Q: A tyrosine on one of the target's loops lies against the binder's second helix. What surrounds it? The target is a META domain-containing protein from a Saprospiraceae bacterium, and the design is a 68-residue minibinder.

Target: MKIIWVMLVLIFSSSCHKSKDENLLNGEWKYVRSFKIYQSFHCYECPGFDYDSAIYHFLLKNNHEFTGRINRIECGGTVHIESEEKGKEVSSGDFHITEFTIYNKPIVTKEDTDFIDLFERVTQYYRIHHADTDVYRFLELYSGEDILLFAQKK

Starting design: GDAEVDAEVAFAVERIRDFVRFQLRKGEPRELPRRITRRFLQLADETDDPFRQRGRARIAAILAEVNA

Computed backbone of the complex, before any changes:
Amino acid sequence: MKIIWVMLVLIFSSSCHKSKDENLLNGEWKYVRSFKIYQSFHCYECPGFDYDSAIYHFLLKNNHEFTGRINRIECGGTVHIESEEKGKEVSSGDFHITEFTIYNKPIVTKEDTDFIDLFERVTQYYRIHHADTDVYRFLELYSGEDILLFAQKK
Amino acid sequence: GDAEVDAEVAFAVERIRDFVRFQLRKGEPRELPRRITRRFLQLADETDDPFRQRGRARIAAILAEVNA
């Protein structure tokens, strides 16, 4: 057998097995609040946040497509995600909205439009997967100096 | 208590550090990382918040990385 054939087989057989667990951003994310990145703030305790009453949320599928609700706005689109750090507790990387479509014509508030402006300009994410004692996973989406904080039930 | 404040400061510093270093690795313009670090330092100077002072030196070190 030629050495070249053995090397090709070894390269092919050494490919990492990837599971859907590497798509840890998938699922429903409910908006908690925004804050400036330079503010001394960490939401271990998010007083006033009621997960079941959240009116801004999105559902991410296949690490690519999303559908969302922004108060009365029904929307969806696509996102480009590239992770740079992976681990049990934290990951981060690129997060770019590549398509954004509104499906209906509702009454829209200024808060709704301000959120959309930030959401469409997200460039990075920072995902915090806390220990088993916490109820929520947290996702930070970075839009310039503004952080959009989301929660997902474990 | 002091442990809770130290934890809050550590999270804020880590968030800024990770964001800045990500921007630097991607080769992005440094204006935004520089402004963010300077705003933190400005707030530390403008507020009578002794616990924010605990993050000051670490953020100043990050600003030095941005300016390097």

A: That tyrosine is the target's Y38, which meets binder I36, R39, F40 and L43. The binder's first helix runs past target I37 and across strands carrying Y126 and Y142, reaching the acidic E84 and D94. All structures and outcomes here are computed, not measured, so real binding may differ. Each trial makes one mutation in the incumbent, the best design so far.

Q: How is F11Q expected to bind relative to the starting design?

A: Likely about as well, so the incumbent stays. In helix 1, F11 rests on target Y44, whereas glutamine lies against target I128 and hydrogen-bonds to H130. Binder D18 loses its hydrogen bond to target Y126. The changes may offset each other, and an aromatic ring seems optional here.

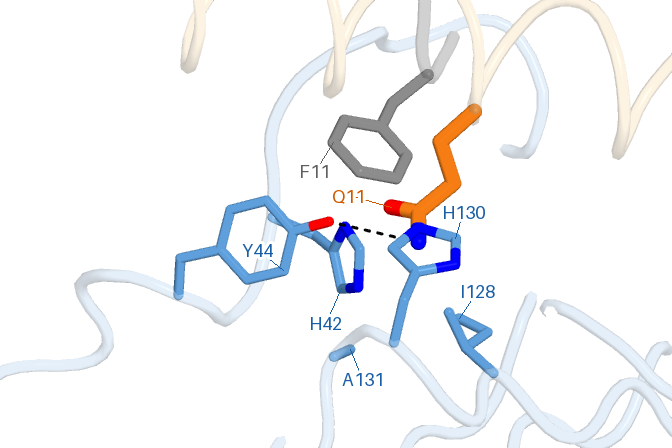
F11Q near target Y44, I128 and H130, with the old side chain gray, the new one orange and target residues blue. Dashes in these pictures mark polar contacts in a single prediction; the text counts only contacts that most of the models share.

Q: Should F19V be considered a gain-of-binding variant?

A: No, it is predicted to be neutral and is not kept. F19, in helix 1, sits against target I37, Q124 and Y142. The smaller valine retains Y142 and picks up Y126 while giving up the other two, so a compact hydrophobic group apparently suffices.

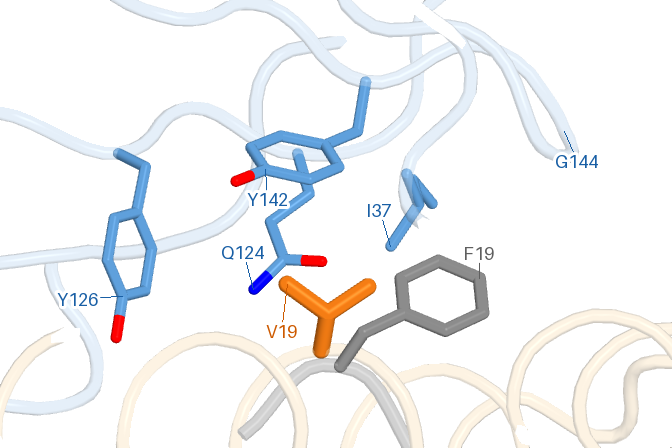
F19V with target I37, Q124, Y126 and Y142.

Q: Tell me if R52L compromises binding.

A: Yes, predicted binding is weaker. From helix 3, R52 only grazes target Y38 and S40, and leucine just brushes Y38. Elsewhere, the salt bridges from binder R25 to target E84 and binder R35 to target E145 disappear. The cost may be indirect, since little changes at the position itself.

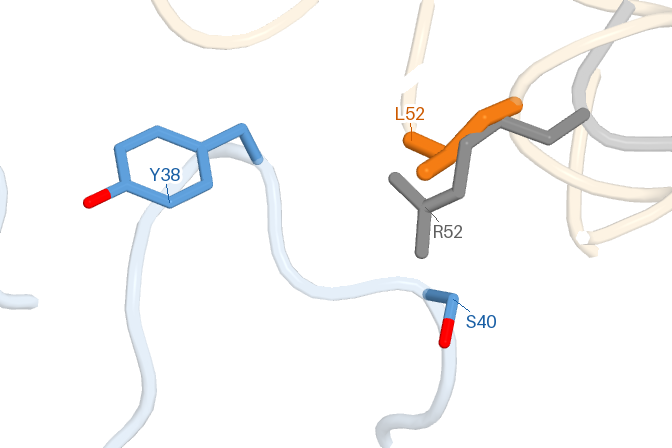
R52L beside target Y38 and S40.

Q: What is the expected outcome for R52Y?

A: Likely a large improvement, and it becomes the incumbent. Where arginine hardly reaches the loop, tyrosine hydrogen-bonds to the backbone of target Y38 and S40. Binder R15 also gains a hydrogen bond to target Y142. A rigid ring plausibly holds its hydroxyl against the loop in a way that neither flexible arginine nor nonpolar leucine can match.

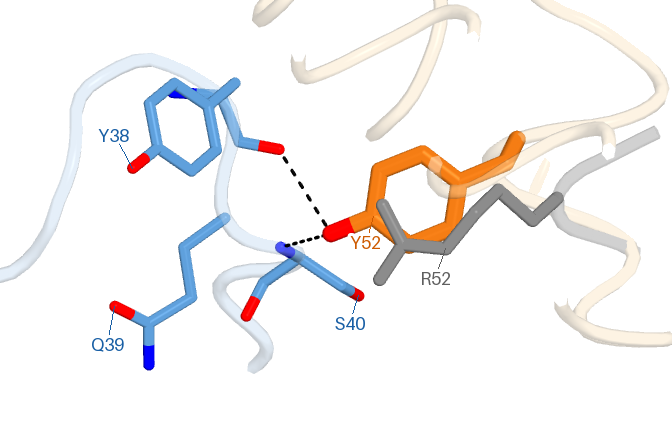
R52Y alongside target Y38, Q39 and S40.

Q: Does R15V gain binding?

A: No, the prediction is a large loss. R15 extends from helix 1 across target F35, I37, Y142 and I147, forming a salt bridge with E140 and a hydrogen bond with Y142. Valine touches only I37 and Y142. The site appears to suit both parts of arginine, the long hydrocarbon stem and the charged tip.

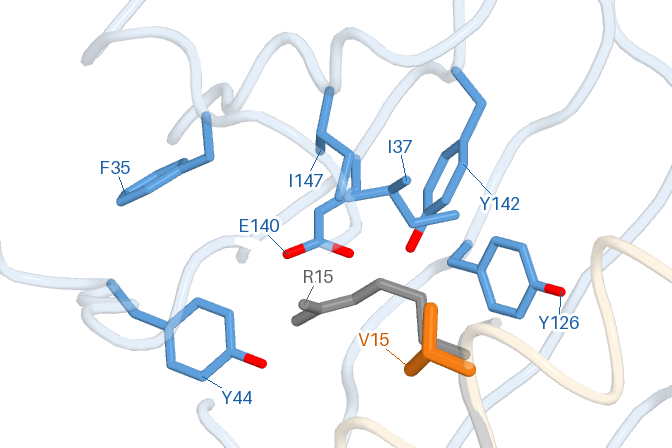
R15V among target F35, I37, E140, Y142 and I147.

Q: Is binding compromised by E8Y?

A: No, it is predicted to stay intact, though with no gain to carry forward. E8, early in helix 1, leans on target H42 and hydrogen-bonds to it. Tyrosine finds no lasting partner, and binder R15 loses its hydrogen bond to target Y142. Neither bond seems essential.

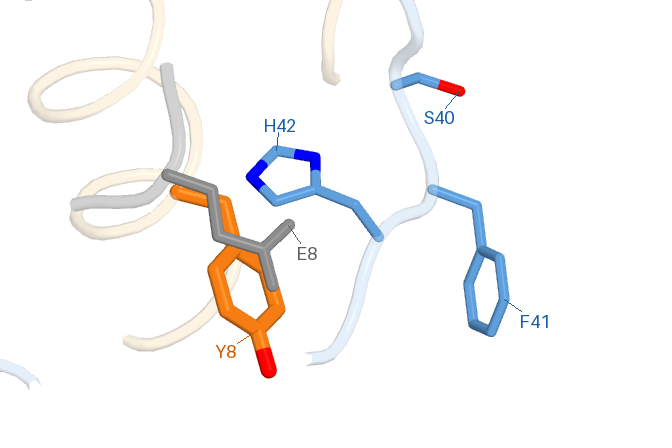
E8Y near target S40, F41 and H42.

Q: Report the expected binding of R25Y relative to the incumbent.

A: Likely impaired. R25 in helix 1 forms a salt bridge with target E84, which tyrosine scarcely touches. Losing a positive charge opposite that carboxylate is the probable cause.

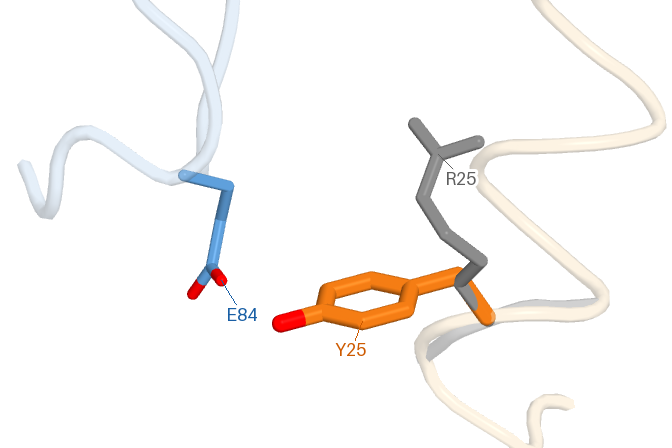
R25Y and target E84, with the old binder laid onto the new pose.

Q: Should F22R count as a gain-of-binding variant?

A: No, computed binding is about the same, and the incumbent stands. F22 in helix 1 lies against target E84, D94 and Q124. Arginine keeps Q124, forms a salt bridge with E84 and hydrogen-bonds to S92, while binder R15 loses touch with target I37 and I147. The new polar contacts may simply repay the lost packing.

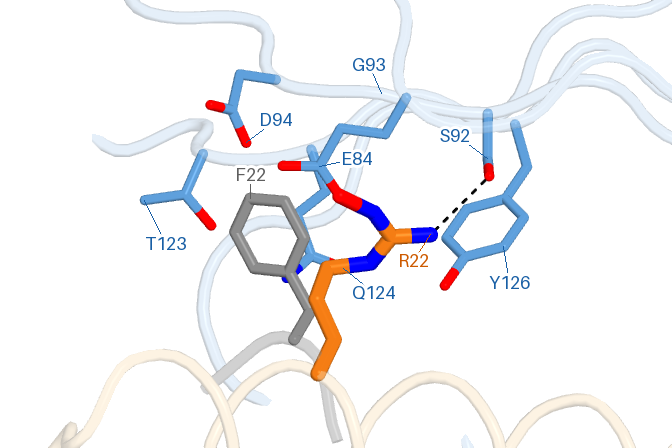
F22R with target E84, S92, D94 and Q124.

Q: Tell me whether K26L compromises binding.

A: Yes, and severely, according to the prediction. K26, late in helix 1, forms a salt bridge with target D94, while leucine makes no stable contact. As at position 25, the acidic patch seems to reward a positive charge.

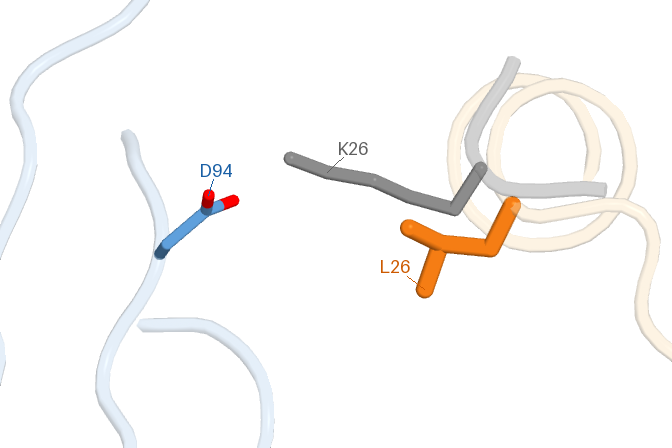
K26L opposite target D94.

Q: How should F19W compare with the incumbent?

A: It is likely to bind less well. Tryptophan lies against target I37 and Y142, just as phenylalanine does in the incumbent, so the contacts do not explain the decline. Since the smaller valine is tolerated, the double ring may be too bulky for a comfortable fit.

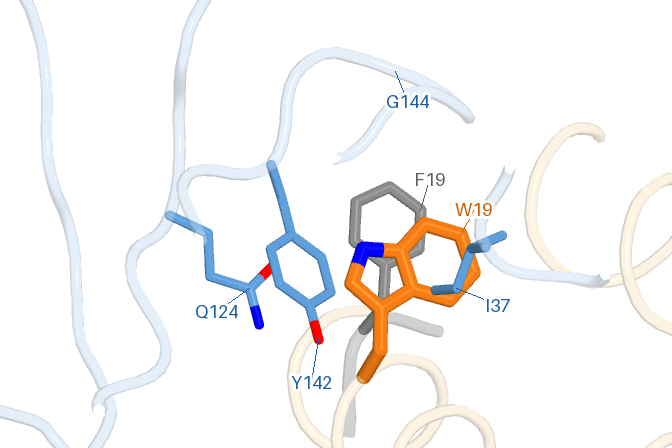
F19W with target I37, Q124, Y142 and G144.

Q: Is I36M a gain-of-binding variant?

A: No, it is predicted to lose a great deal. I36 in helix 2 touches target I37 and E145, and methionine retains only I37. That is a small change for so large a drop. Perhaps the stiff, branched isoleucine fills the space better than a flexible chain.

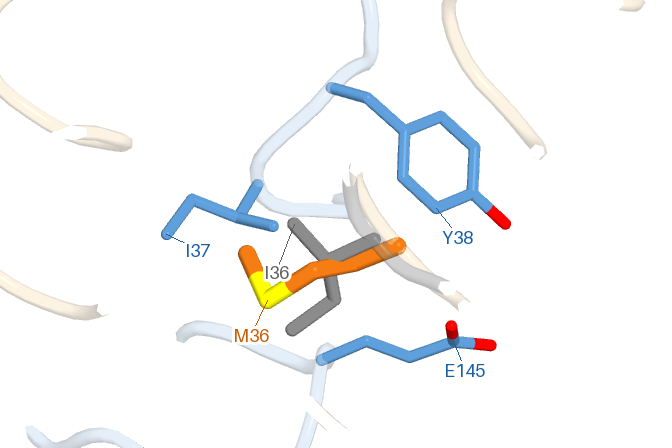
I36M beside target I37, Y38 and E145.

Q: Does I16L compromise binding?

A: Yes, modelled binding falls. I16 in helix 1 nestles against target I37 and Y38, but leucine holds neither steadily. Its neighbour R15 also loses contact with target I37 and its hydrogen bond to Y142. Because the two residues are isomers, the position of the branch is probably what matters.

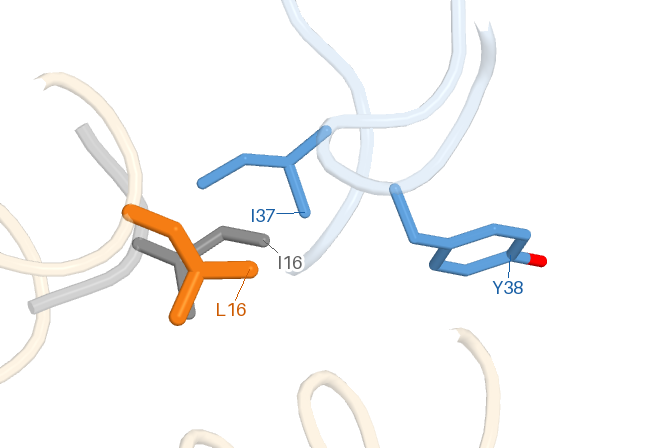
I16L next to target I37 and Y38.

Q: Give the expected outcome for L32K.

A: Likely much impaired. L32 in helix 2 rests on target G144, where the absence of a side chain allows a close approach to the backbone. Lysine makes no lasting contact, and binder R35 loses its salt bridge to target E145. This spot seems to prefer nonpolar packing, despite the acid nearby.

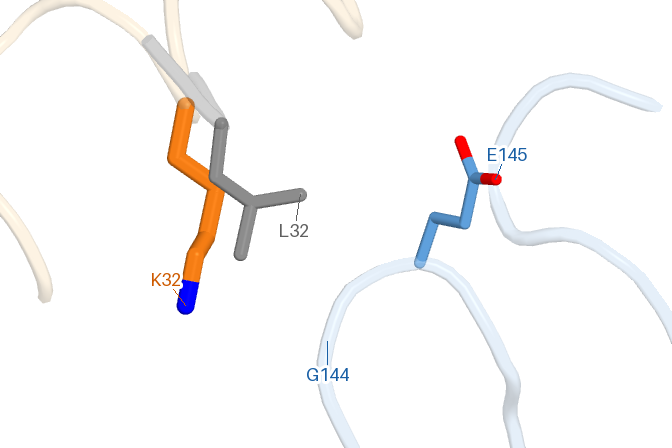
L32K near target G144 and E145.

Q: Would A7R be considered a gain of binding?

A: No, it is predicted to be neutral, and alanine stays. Neither residue engages the target steadily from this early part of helix 1. Binder R15 rearranges, losing target I37 and I147 and settling against E140, with no evident net effect.

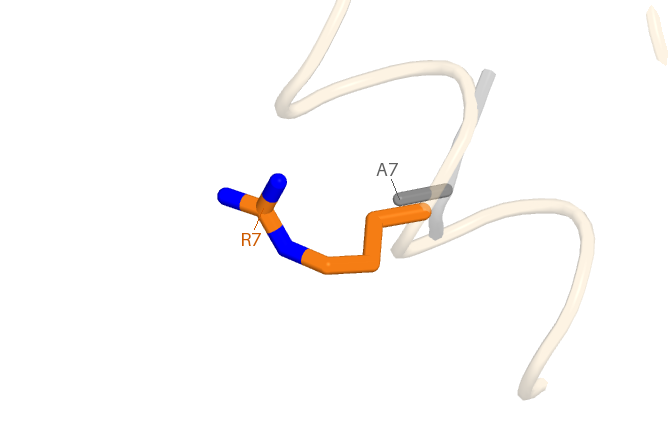
A7R, with no target residue close enough to be drawn.

Q: Tell me if Q23D compromises binding.

A: Yes, the predicted loss is large. In the incumbent, Q23 of helix 1 only skims target T123. Aspartate has no steady partner, and binder R15 loses target F35. These changes hardly account for the result. A negative charge may be unwelcome near target E84 and D94, and aspartate also tends to destabilize helices.

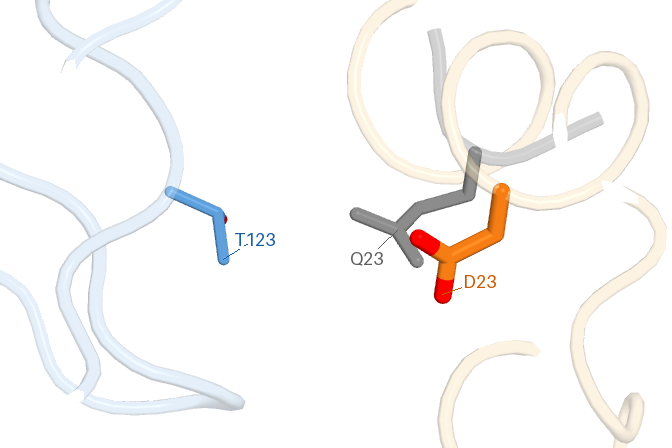
Q23D near target T123.

Q: Report how R39F is expected to fare against the incumbent.

A: Likely far worse. Arginine and phenylalanine both lie against target Y38 from helix 2, so the contacts leave this unexplained. Arginine may offer a cation–π attraction to the tyrosine ring, or a useful charge near target E145, that phenylalanine cannot supply.

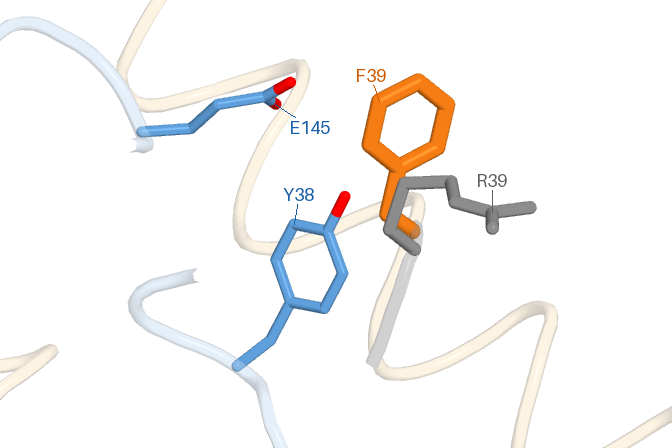
R39F with target Y38 and E145.

Q: Should F19Y be considered a gain-of-binding variant?

A: Yes, it is predicted to gain binding and becomes the incumbent. Tyrosine keeps phenylalanine's contacts with target I37 and Y142, adds Q124, and hydrogen-bonds to the backbone of G144. That bond probably explains the gain: valine cannot offer it, and tryptophan adds bulk without forming it.

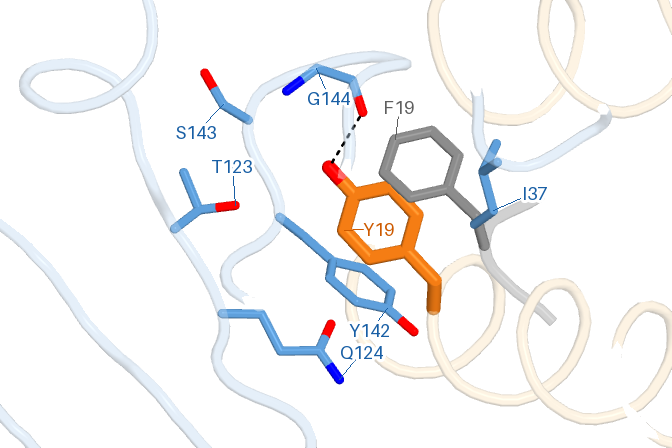
F19Y among target I37, Q124, Y142 and G144.

Q: Does E65A compromise binding?

A: No, predicted binding is intact but no better, so the mutation is dropped. Neither residue makes steady target contact from helix 3. The pose shifts, bringing binder Y19 against target G144 and giving binder K26 a salt bridge to target E84, without apparent benefit.

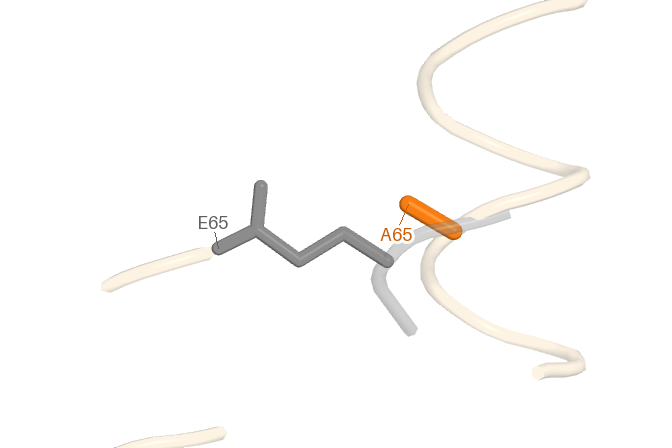
E65A, which has no target residue near enough to show.

Q: Which design is best overall?

A: The one carrying R52Y and F19Y. It is predicted to bind far better than the starting design, and its interface is modelled with confidence.

Final design: GDAEVDAEVAFAVERIRDYVRFQLRKGEPRELPRRITRRFLQLADETDDPFYQRGRARIAAILAEVNA

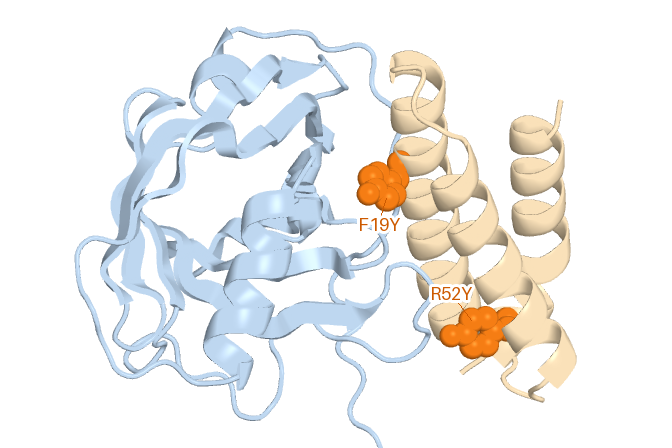
The final complex, with the target pale blue, the binder pale orange and the side chains that differ from the start, Y19 and Y52, as orange spheres.

Q: What does this target want from a binder?

A: The predictions favor tyrosines that reach the target's loop backbone: binder Y52 to target Y38 and S40, and binder Y19 to target G144. They also favor positive residues in particular places. Binder R15 spans a hydrophobic patch and pairs with target E140, binder R25 and K26 meet target E84 and D94, and binder R39 lies on target Y38.

Around target I37 and G144, the preference is for closely fitted nonpolar side chains, with isoleucine at binder positions 16 and 36 and leucine at 32. Binder positions 7, 8, 11, 22 and 65 tolerate the substitutions tried.

The predictions argue against replacing those positive residues with uncharged ones, and against tryptophan at 19, aspartate at 23, lysine at 32 or leucine at 52. Even the conservative I16L and I36M are expected to cost binding, so a similar hydrophobic residue is not a safe substitute for either isoleucine.